Researcher: The target is a sulfurtransferase from Fredinandcohnia sp. SECRCQ15, with this sequence: MSNTVVLDIREYNIDVNHNESDLRIPFSYLKRFNQEIPNEKLHVIANDHLELNLGIRFLLSKGYHIASYQISNCPCRGKK

The starting binder is a nanobody, numbered sequentially along its chain: QVQLQESGGGLVQSGGSLRLSCAASRNILDFYLMGWYRQAPGNQRELVASIFDDGSIDYVDSVKGRFTISRDIAENTVYLQMNSLNPEDTAVYYCKGAIRRGPIYRNYWGKGTQVTVSS

Modelled complex:
Amino acid sequence: MSNTVVLDIREYNIDVNHNESDLRIPFSYLKRFNQEIPNEKLHVIANDHLELNLGIRFLLSKGYHIASYQISNCPCRGKK
Amino acid sequence: QVQLQESGGGLVQSGGSLRLSCAASRNILDFYLMGWYRQAPGNQRELVASIFDDGSIDYVDSVKGRFTISRDIAENTVYLQMNSLNPEDTAVYYCKGAIRRGPIYRNYWGKGTQVTVSS
């Protein structure tokens, strides 16, 4: 049974209890800290399509497997 | 390597009490945050209670006055005392620990323990 790691690359994130992801590495830190990412399938959370595309491009260049992704660009989206 | 192991779940009558334990494989003060979450069938996992490394505590409103989170640092264990249980508290309860390293943080989860409250 394969596991999927939820990786949050949002530069800004107000999830103070960190309950929406398994690992958070802000996009600007991906180059420096990608070694922290387990060798598992990834579900990527990003603020917008630009951040997502740049993040996915980088992660693929390092050999990670992207299983799925989502855009979540404002905690206030969940206000409804 | 981080391992979290829950225990203390079971079947209890409405109005009853249970105490959950979460044993950690490392010093619990290394976690920026530890907490309890629960998930009933068909629902999303929801926060129940959190305890931070400095000892500060948060509860979701639905459990305030009934549940108490605590820790025993010497035993590397976090507890959830659940009093005045009702059938709506029925769920799998998960222990969570979060570690922060600079700008990044990582969550670890236990496998869960079932709590069933009969009417």

Modeller: Every structure and binding effect here is a computed prediction, not a measurement.

Researcher: If R106F goes into the binder, is the complex predicted to be more or less stable?

Modeller: Much less stable. The binder's Arg106, in CDR3, rests against the target's Leu23. Phenylalanine might seem a good partner for leucine, but the mutant has no reliably modelled pose. Arginine's flexibility or charge may matter here. The starting design stays the running best.

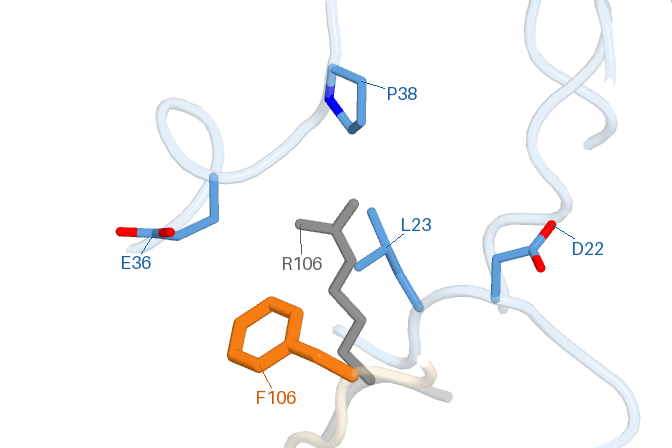
R106F near the target's Asp22, Leu23 and Glu36, with the old side chain gray, the new one orange and target residues blue. Only one of the repeated predictions is pictured each time, with dashes for its possible hydrogen bonds; the text goes by what most predictions agree on, which may be fewer bonds.

Researcher: For P103M, which way does predicted binding move?

Modeller: Downward. The binder's Pro103, also in CDR3, lies against the target's helical Tyr29 and Phe33. With methionine, the binder's placement becomes uncertain. Proline both offers a compact surface to aromatic rings and restrains the backbone, and a flexible chain probably cannot do both.

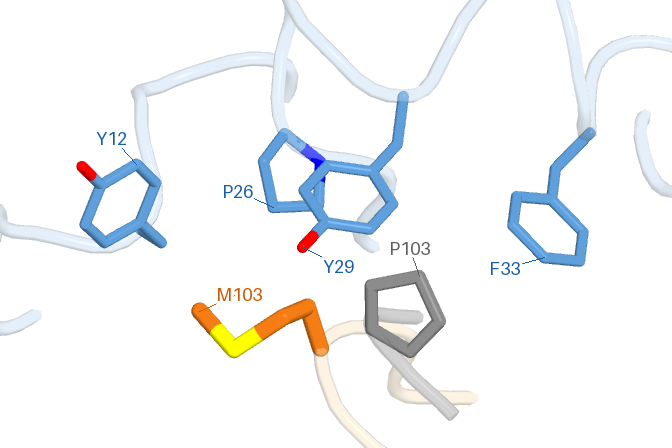
P103M with the target's Pro26, Tyr29 and Phe33.

Researcher: What is the expected outcome of I104F+Y105F?

Modeller: Probably greatly diminished binding. In CDR3, Ile104 nestles against the target's Ile25, Phe33 and Glu36. The binder's Tyr105 touches the target's His18 and Arg24, and hydrogen-bonds to Arg24 backbone to backbone. No dependable pose emerges for the mutant. A ring at 104 could be too bulky, but that cannot be separated from losing the hydroxyl at 105.

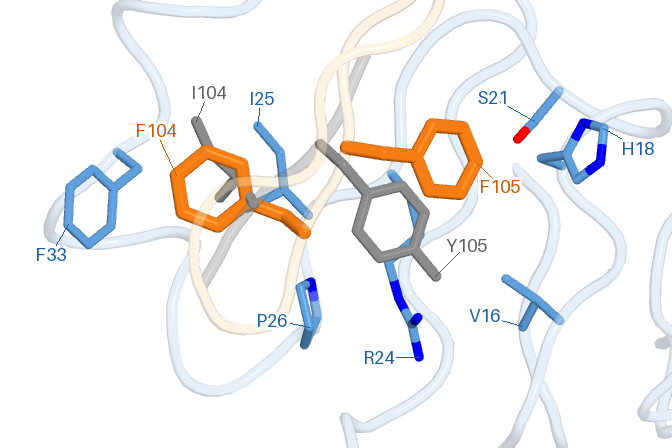
I104F+Y105F with the target's His18, Arg24, Ile25 and Phe33.

Researcher: Tell me if R101V+P103R compromises predicted binding.

Modeller: Yes, severely. The binder's Arg101, in CDR3, forms a salt bridge with the target's Glu36, which valine cannot do. Meanwhile, a long charged chain replaces the proline beside the target's Tyr29 and Phe33. The mutant cannot be placed with confidence, and either substitution could be responsible.

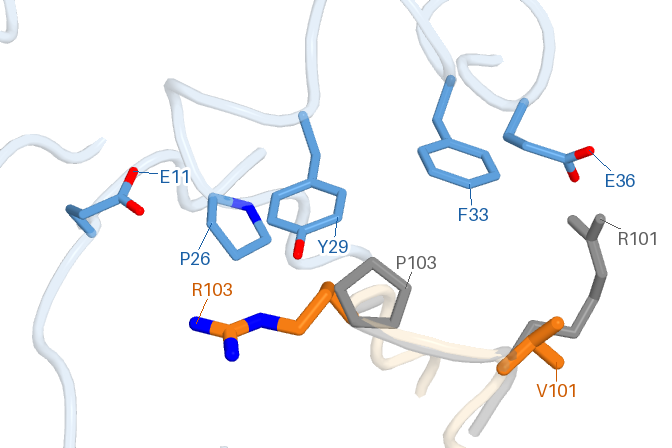
R101V+P103R with the target's Tyr29, Phe33 and Glu36.

Researcher: Is R101Y+Y105W a gain or a loss for binding?

Modeller: Seemingly a large loss, as modelled. Tyrosine at 101 lacks the charge that pairs with the target's Glu36, and tryptophan brings a larger ring to the spot beside the target's His18 and Arg24. With no trustworthy pose and both changes made together, the cause stays open.

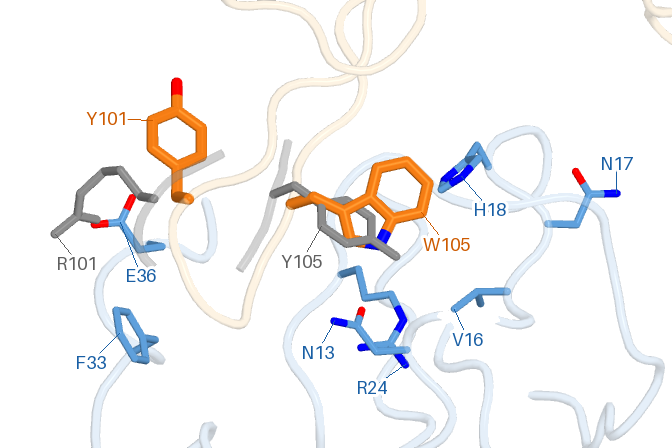
R101Y+Y105W with the target's His18, Arg24 and Glu36.

Researcher: Is complex formation predicted to be favoured or disfavoured by N107R?

Modeller: Strongly disfavoured. The binder's Asn107, in CDR3, hydrogen-bonds to the backbone of the target's His18 and Ser21, touches His18 and Asp22, and pairs its own backbone with Asp22. The arginine mutant finds no convincing position. A short amide presumably fits this target loop in a way a long chain cannot, even with acidic residues nearby.

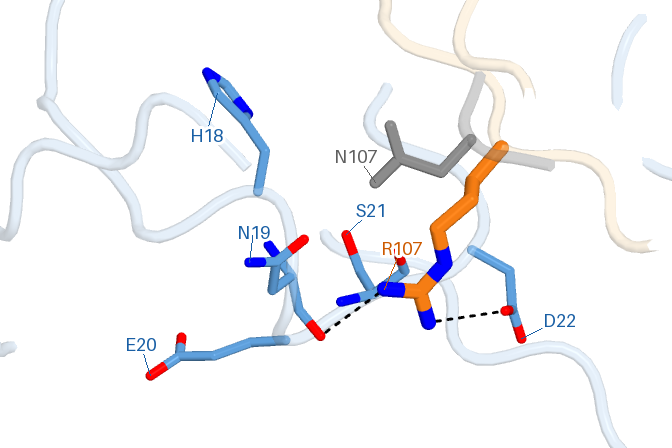
N107R with the target loop from His18 to Asp22.

Researcher: With R106I, is the modelled complex more or less stable?

Modeller: Less stable. Isoleucine could in principle keep arginine's contact with the target's Leu23, yet the pose is again uncertain. Both an aromatic and an aliphatic replacement fall short, which suggests that hydrophobic contact alone is not enough at this position.

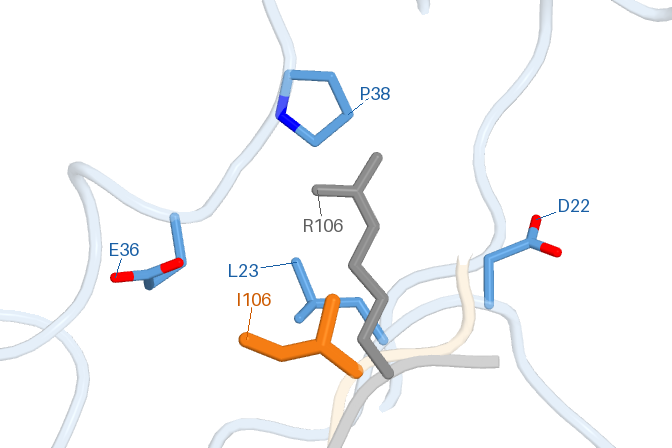
R106I with the target's Asp22, Leu23 and Glu36.

Researcher: In which direction does P103L shift predicted binding?

Modeller: Downward. Leucine is hydrophobic enough for the target's Tyr29 and Phe33, which the proline touches, but it gives no well-defined complex. Together with methionine, this points to proline's shape or rigidity as the useful feature. The starting design is still the running best.

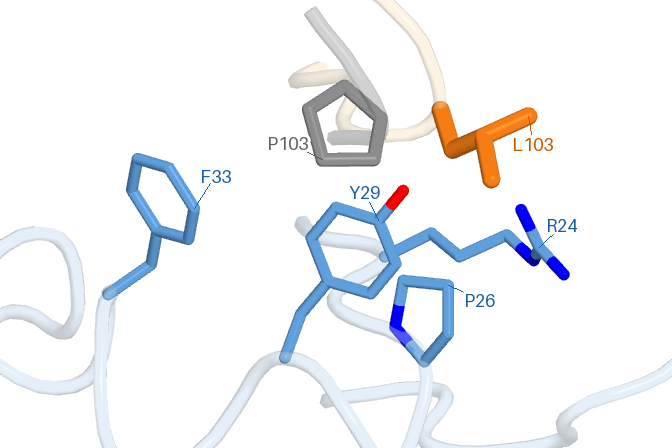
P103L with the target's Pro26, Tyr29 and Phe33.

Researcher: What outcome is expected from D58E+A98Q?

Modeller: Probably improved binding. The binder's Ala98, in CDR3, has no consistent contact, whereas glutamine reaches out and hydrogen-bonds to the backbone of the target's Val16. In CDR2, neither Asp58 nor Glu58 holds a steady contact. Elsewhere, the binder's Arg106 gains a salt bridge with the target's Glu36, and Tyr105 leaves the target's His18. The glutamine bond is a plausible cause, though neither substitution is seen alone. Both carry forward into the new running best.

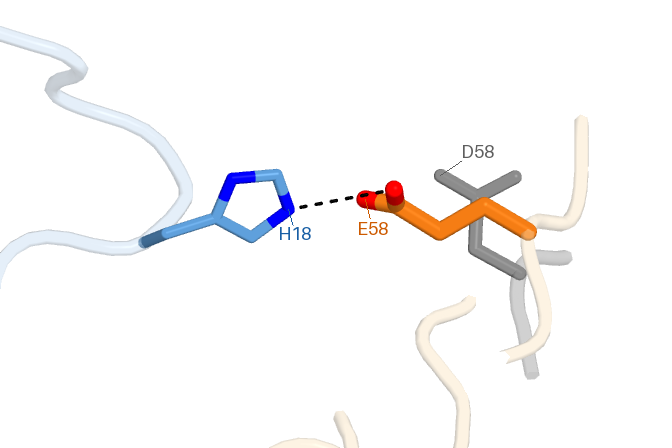
D58E with the target's His18.

Researcher: Does Y105P compromise binding in the predictions?

Modeller: Yes, badly. The binder's Tyr105 lies along the target's Arg24, a strand residue, with their backbones hydrogen-bonded. The proline mutant has no credible pose. Proline lacks a backbone NH and fits poorly into paired strands, so it likely disrupts this pairing.

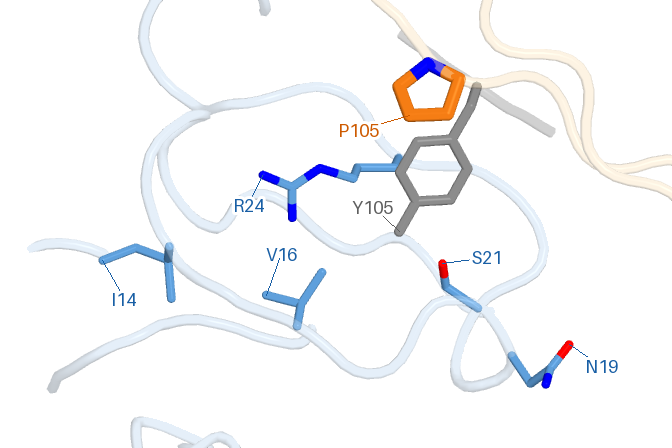
Y105P with the target's Val16 and Arg24.

Researcher: Is I104V a gain or a loss, in your view?

Modeller: Seemingly a gain in predicted binding. Valine keeps isoleucine's contacts with the target's Ile25 and Phe33 and drops the one with Glu36. It is still branched and hydrophobic, but a carbon smaller, so it may sit more easily between the target's strand and helix. The running best now includes Val104.

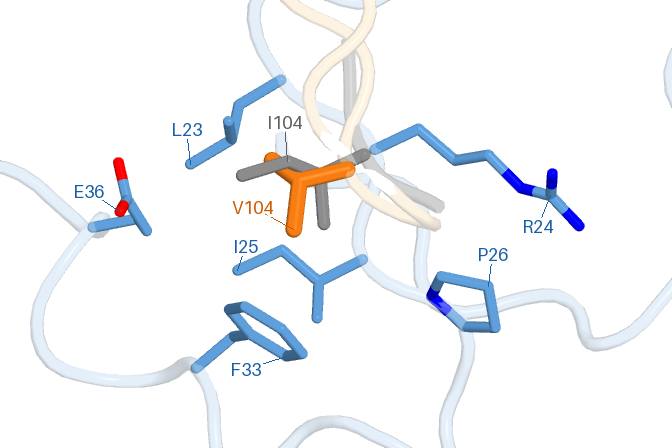
I104V with the target's Ile25, Phe33 and Glu36.

Researcher: Does F52V+V104I favour or disfavour the modelled complex?

Modeller: It disfavours it. The binder's Phe52, in CDR2, only grazes the target's Val16 and Asn17, and valine there makes no lasting contact. Isoleucine at 104 touches the target's Glu36 again, alongside Ile25 and Phe33. Undoing the previous gain could explain the decline, so the cost of F52V itself is unclear. The running best keeps Phe52 and Val104.

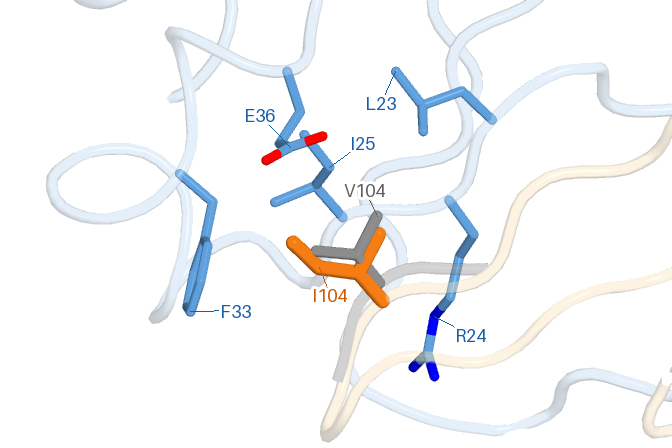
V104I with the target's Ile25, Phe33 and Glu36.

Researcher: If P103V goes in, is the complex expected to be more or less stable?

Modeller: Less stable. Valine keeps proline's contact with the target's Tyr29, trades Phe33 for Pro26, and adds a backbone hydrogen bond to Arg24. The binder's Tyr105 also picks up the target's Asn19. These additions apparently do not make up for losing the proline ring and its fit against the target's Phe33.

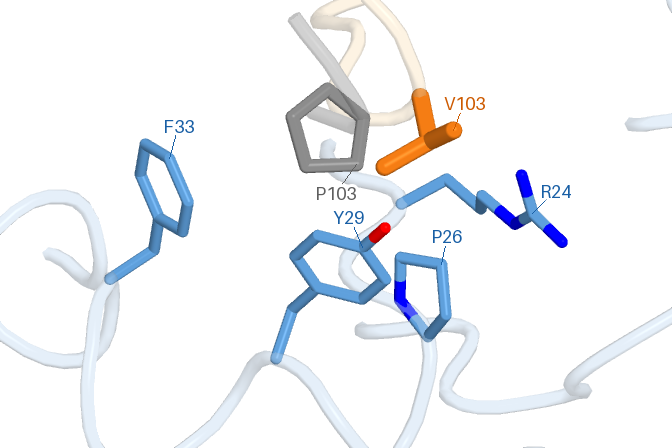
P103V with the target's Arg24, Pro26, Tyr29 and Phe33.

Researcher: For Y105V, what is the direction of any predicted change?

Modeller: Sharply upward. Like the tyrosine in the running best, valine touches the target's Val16 and Arg24 and keeps the backbone bond to Arg24, so the local contacts don't explain the gain. The differences lie elsewhere. In the binder's framework, Tyr37 and Leu47 let go of the target's Asn17, Tyr37 meets the target's Glu20, and Arg45 forms a salt bridge with that glutamate. Leu33, in CDR1, now touches the target's Asn17. Valine suits strand geometry, and its smaller size may let the target's loop settle differently against the framework. This mutant becomes the running best.

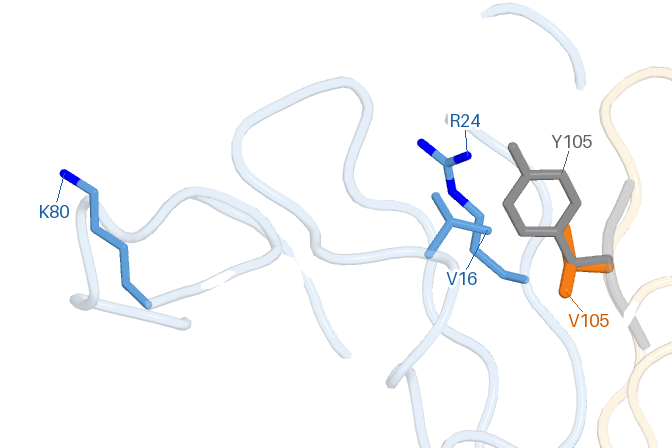
Y105V with the target's Val16 and Arg24.

Researcher: What is the expected binding outcome of R106I+N107Y?

Modeller: Probably much diminished binding. The binder's Arg106 by now touches the target's Leu23 and holds Glu36 through a salt bridge and a hydrogen bond to its backbone. Isoleucine merely brushes the target's Asp22 and Leu23. Tyrosine at 107 keeps the backbone pairing with Asp22, but trades asparagine's hydrogen bonds to the target's Asn19 and Ser21 for simple contact and a bond to the Val16 backbone. The binder's Tyr37 and Arg45 also lose the target's Glu20, and its Arg100 loses Val16. Both substitutions remove polar anchors, so both may contribute.

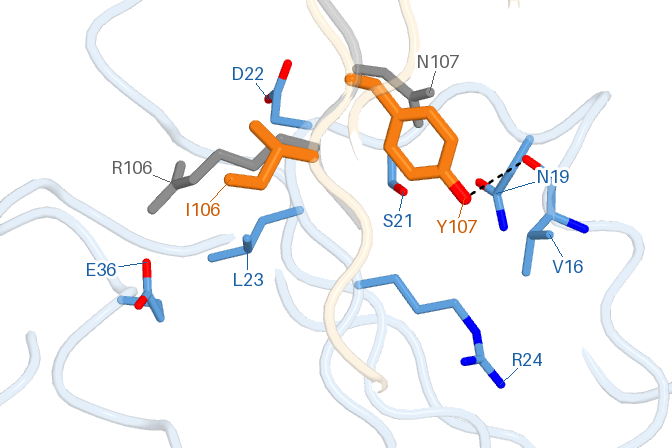
R106I+N107Y with the target's Val16, Asn19, Ser21, Asp22, Leu23 and Glu36.

Researcher: Tell me if Q98K compromises predicted binding.

Modeller: Yes, heavily. Lysine keeps glutamine's hydrogen bond to the backbone of the target's Val16, adds one to the Asn19 backbone, and touches Asn17. But the binder's Arg45 loses its salt bridge with the target's Glu20, Lys96 its bond to the Asn17 backbone, and Arg100 its contact with Val16. Another positive charge near the binder's Lys96 may unsettle that network. Gln98 stays.

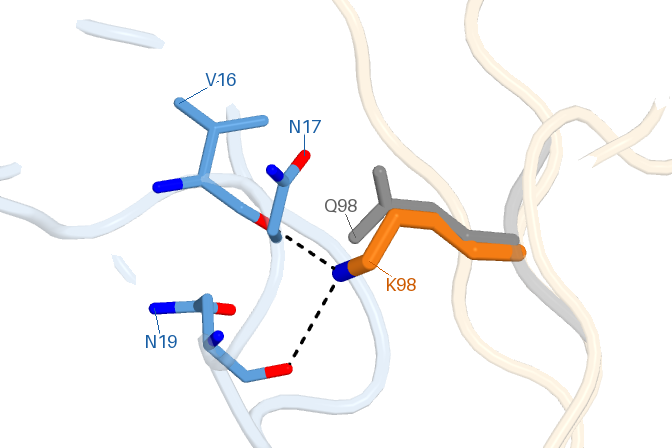
Q98K with the target's Val16, Asn17 and Asn19.

Researcher: Which design is the best overall?

Modeller: The one carrying D58E+A98Q+I104V+Y105V. It is predicted to bind far better than the start, with a confidently modelled interface. Its sequence is: QVQLQESGGGLVQSGGSLRLSCAASRNILDFYLMGWYRQAPGNQRELVASIFDDGSIEYVDSVKGRFTISRDIAENTVYLQMNSLNPEDTAVYYCKGQIRRGPVVRNYWGKGTQVTVSS

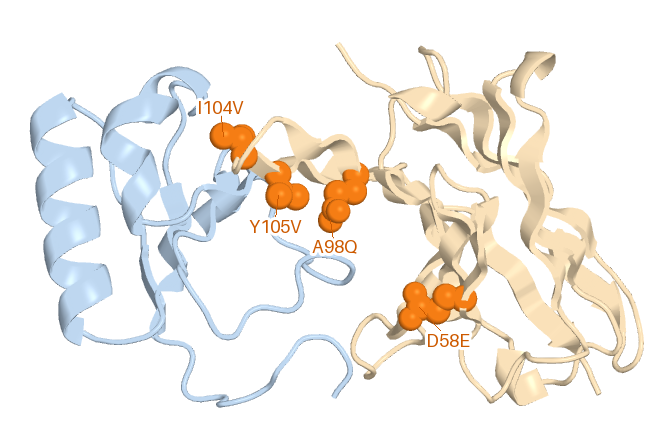
The whole final complex, with the target pale blue, the binder pale orange and side chains that differ from the start as orange spheres.

Researcher: What does this target want from a binder?

Modeller: The predictions favour a CDR3 that runs along the target from Asp22 to Ile25, held by backbone hydrogen bonds from binder positions 105 and 107. They prefer compact side chains beside it: proline at 103 against the target's Pro26, Tyr29 and Phe33, valine at 104 against Ile25, Phe33 and Glu36, and valine at 105 against Val16 and Arg24. Arginine at 106 suits both the target's Leu23 and its acidic Glu36.

The target's loop from Val16 to Ser21 calls for hydrogen-bonding partners, many directed at its backbone. The binder supplies Lys96, a neutral Gln98, Arg100 and a short Asn107, while Glu58 bonds to the target's His18 in the final model. Binder residues Leu33, Leu47 and Phe52 cushion that loop, and Tyr37, Arg45 and Trp109 surround the target's Glu20.

The predictions argue against replacing the binder's Pro103, or putting proline at 105, hydrophobic residues at 106, long or bulky ones at 107, or lysine at 98. Larger rings at 104 and 105 and the removal of Arg101 also fare poorly, though only as parts of double mutants. A new local contact is favoured only when the surrounding interface survives it.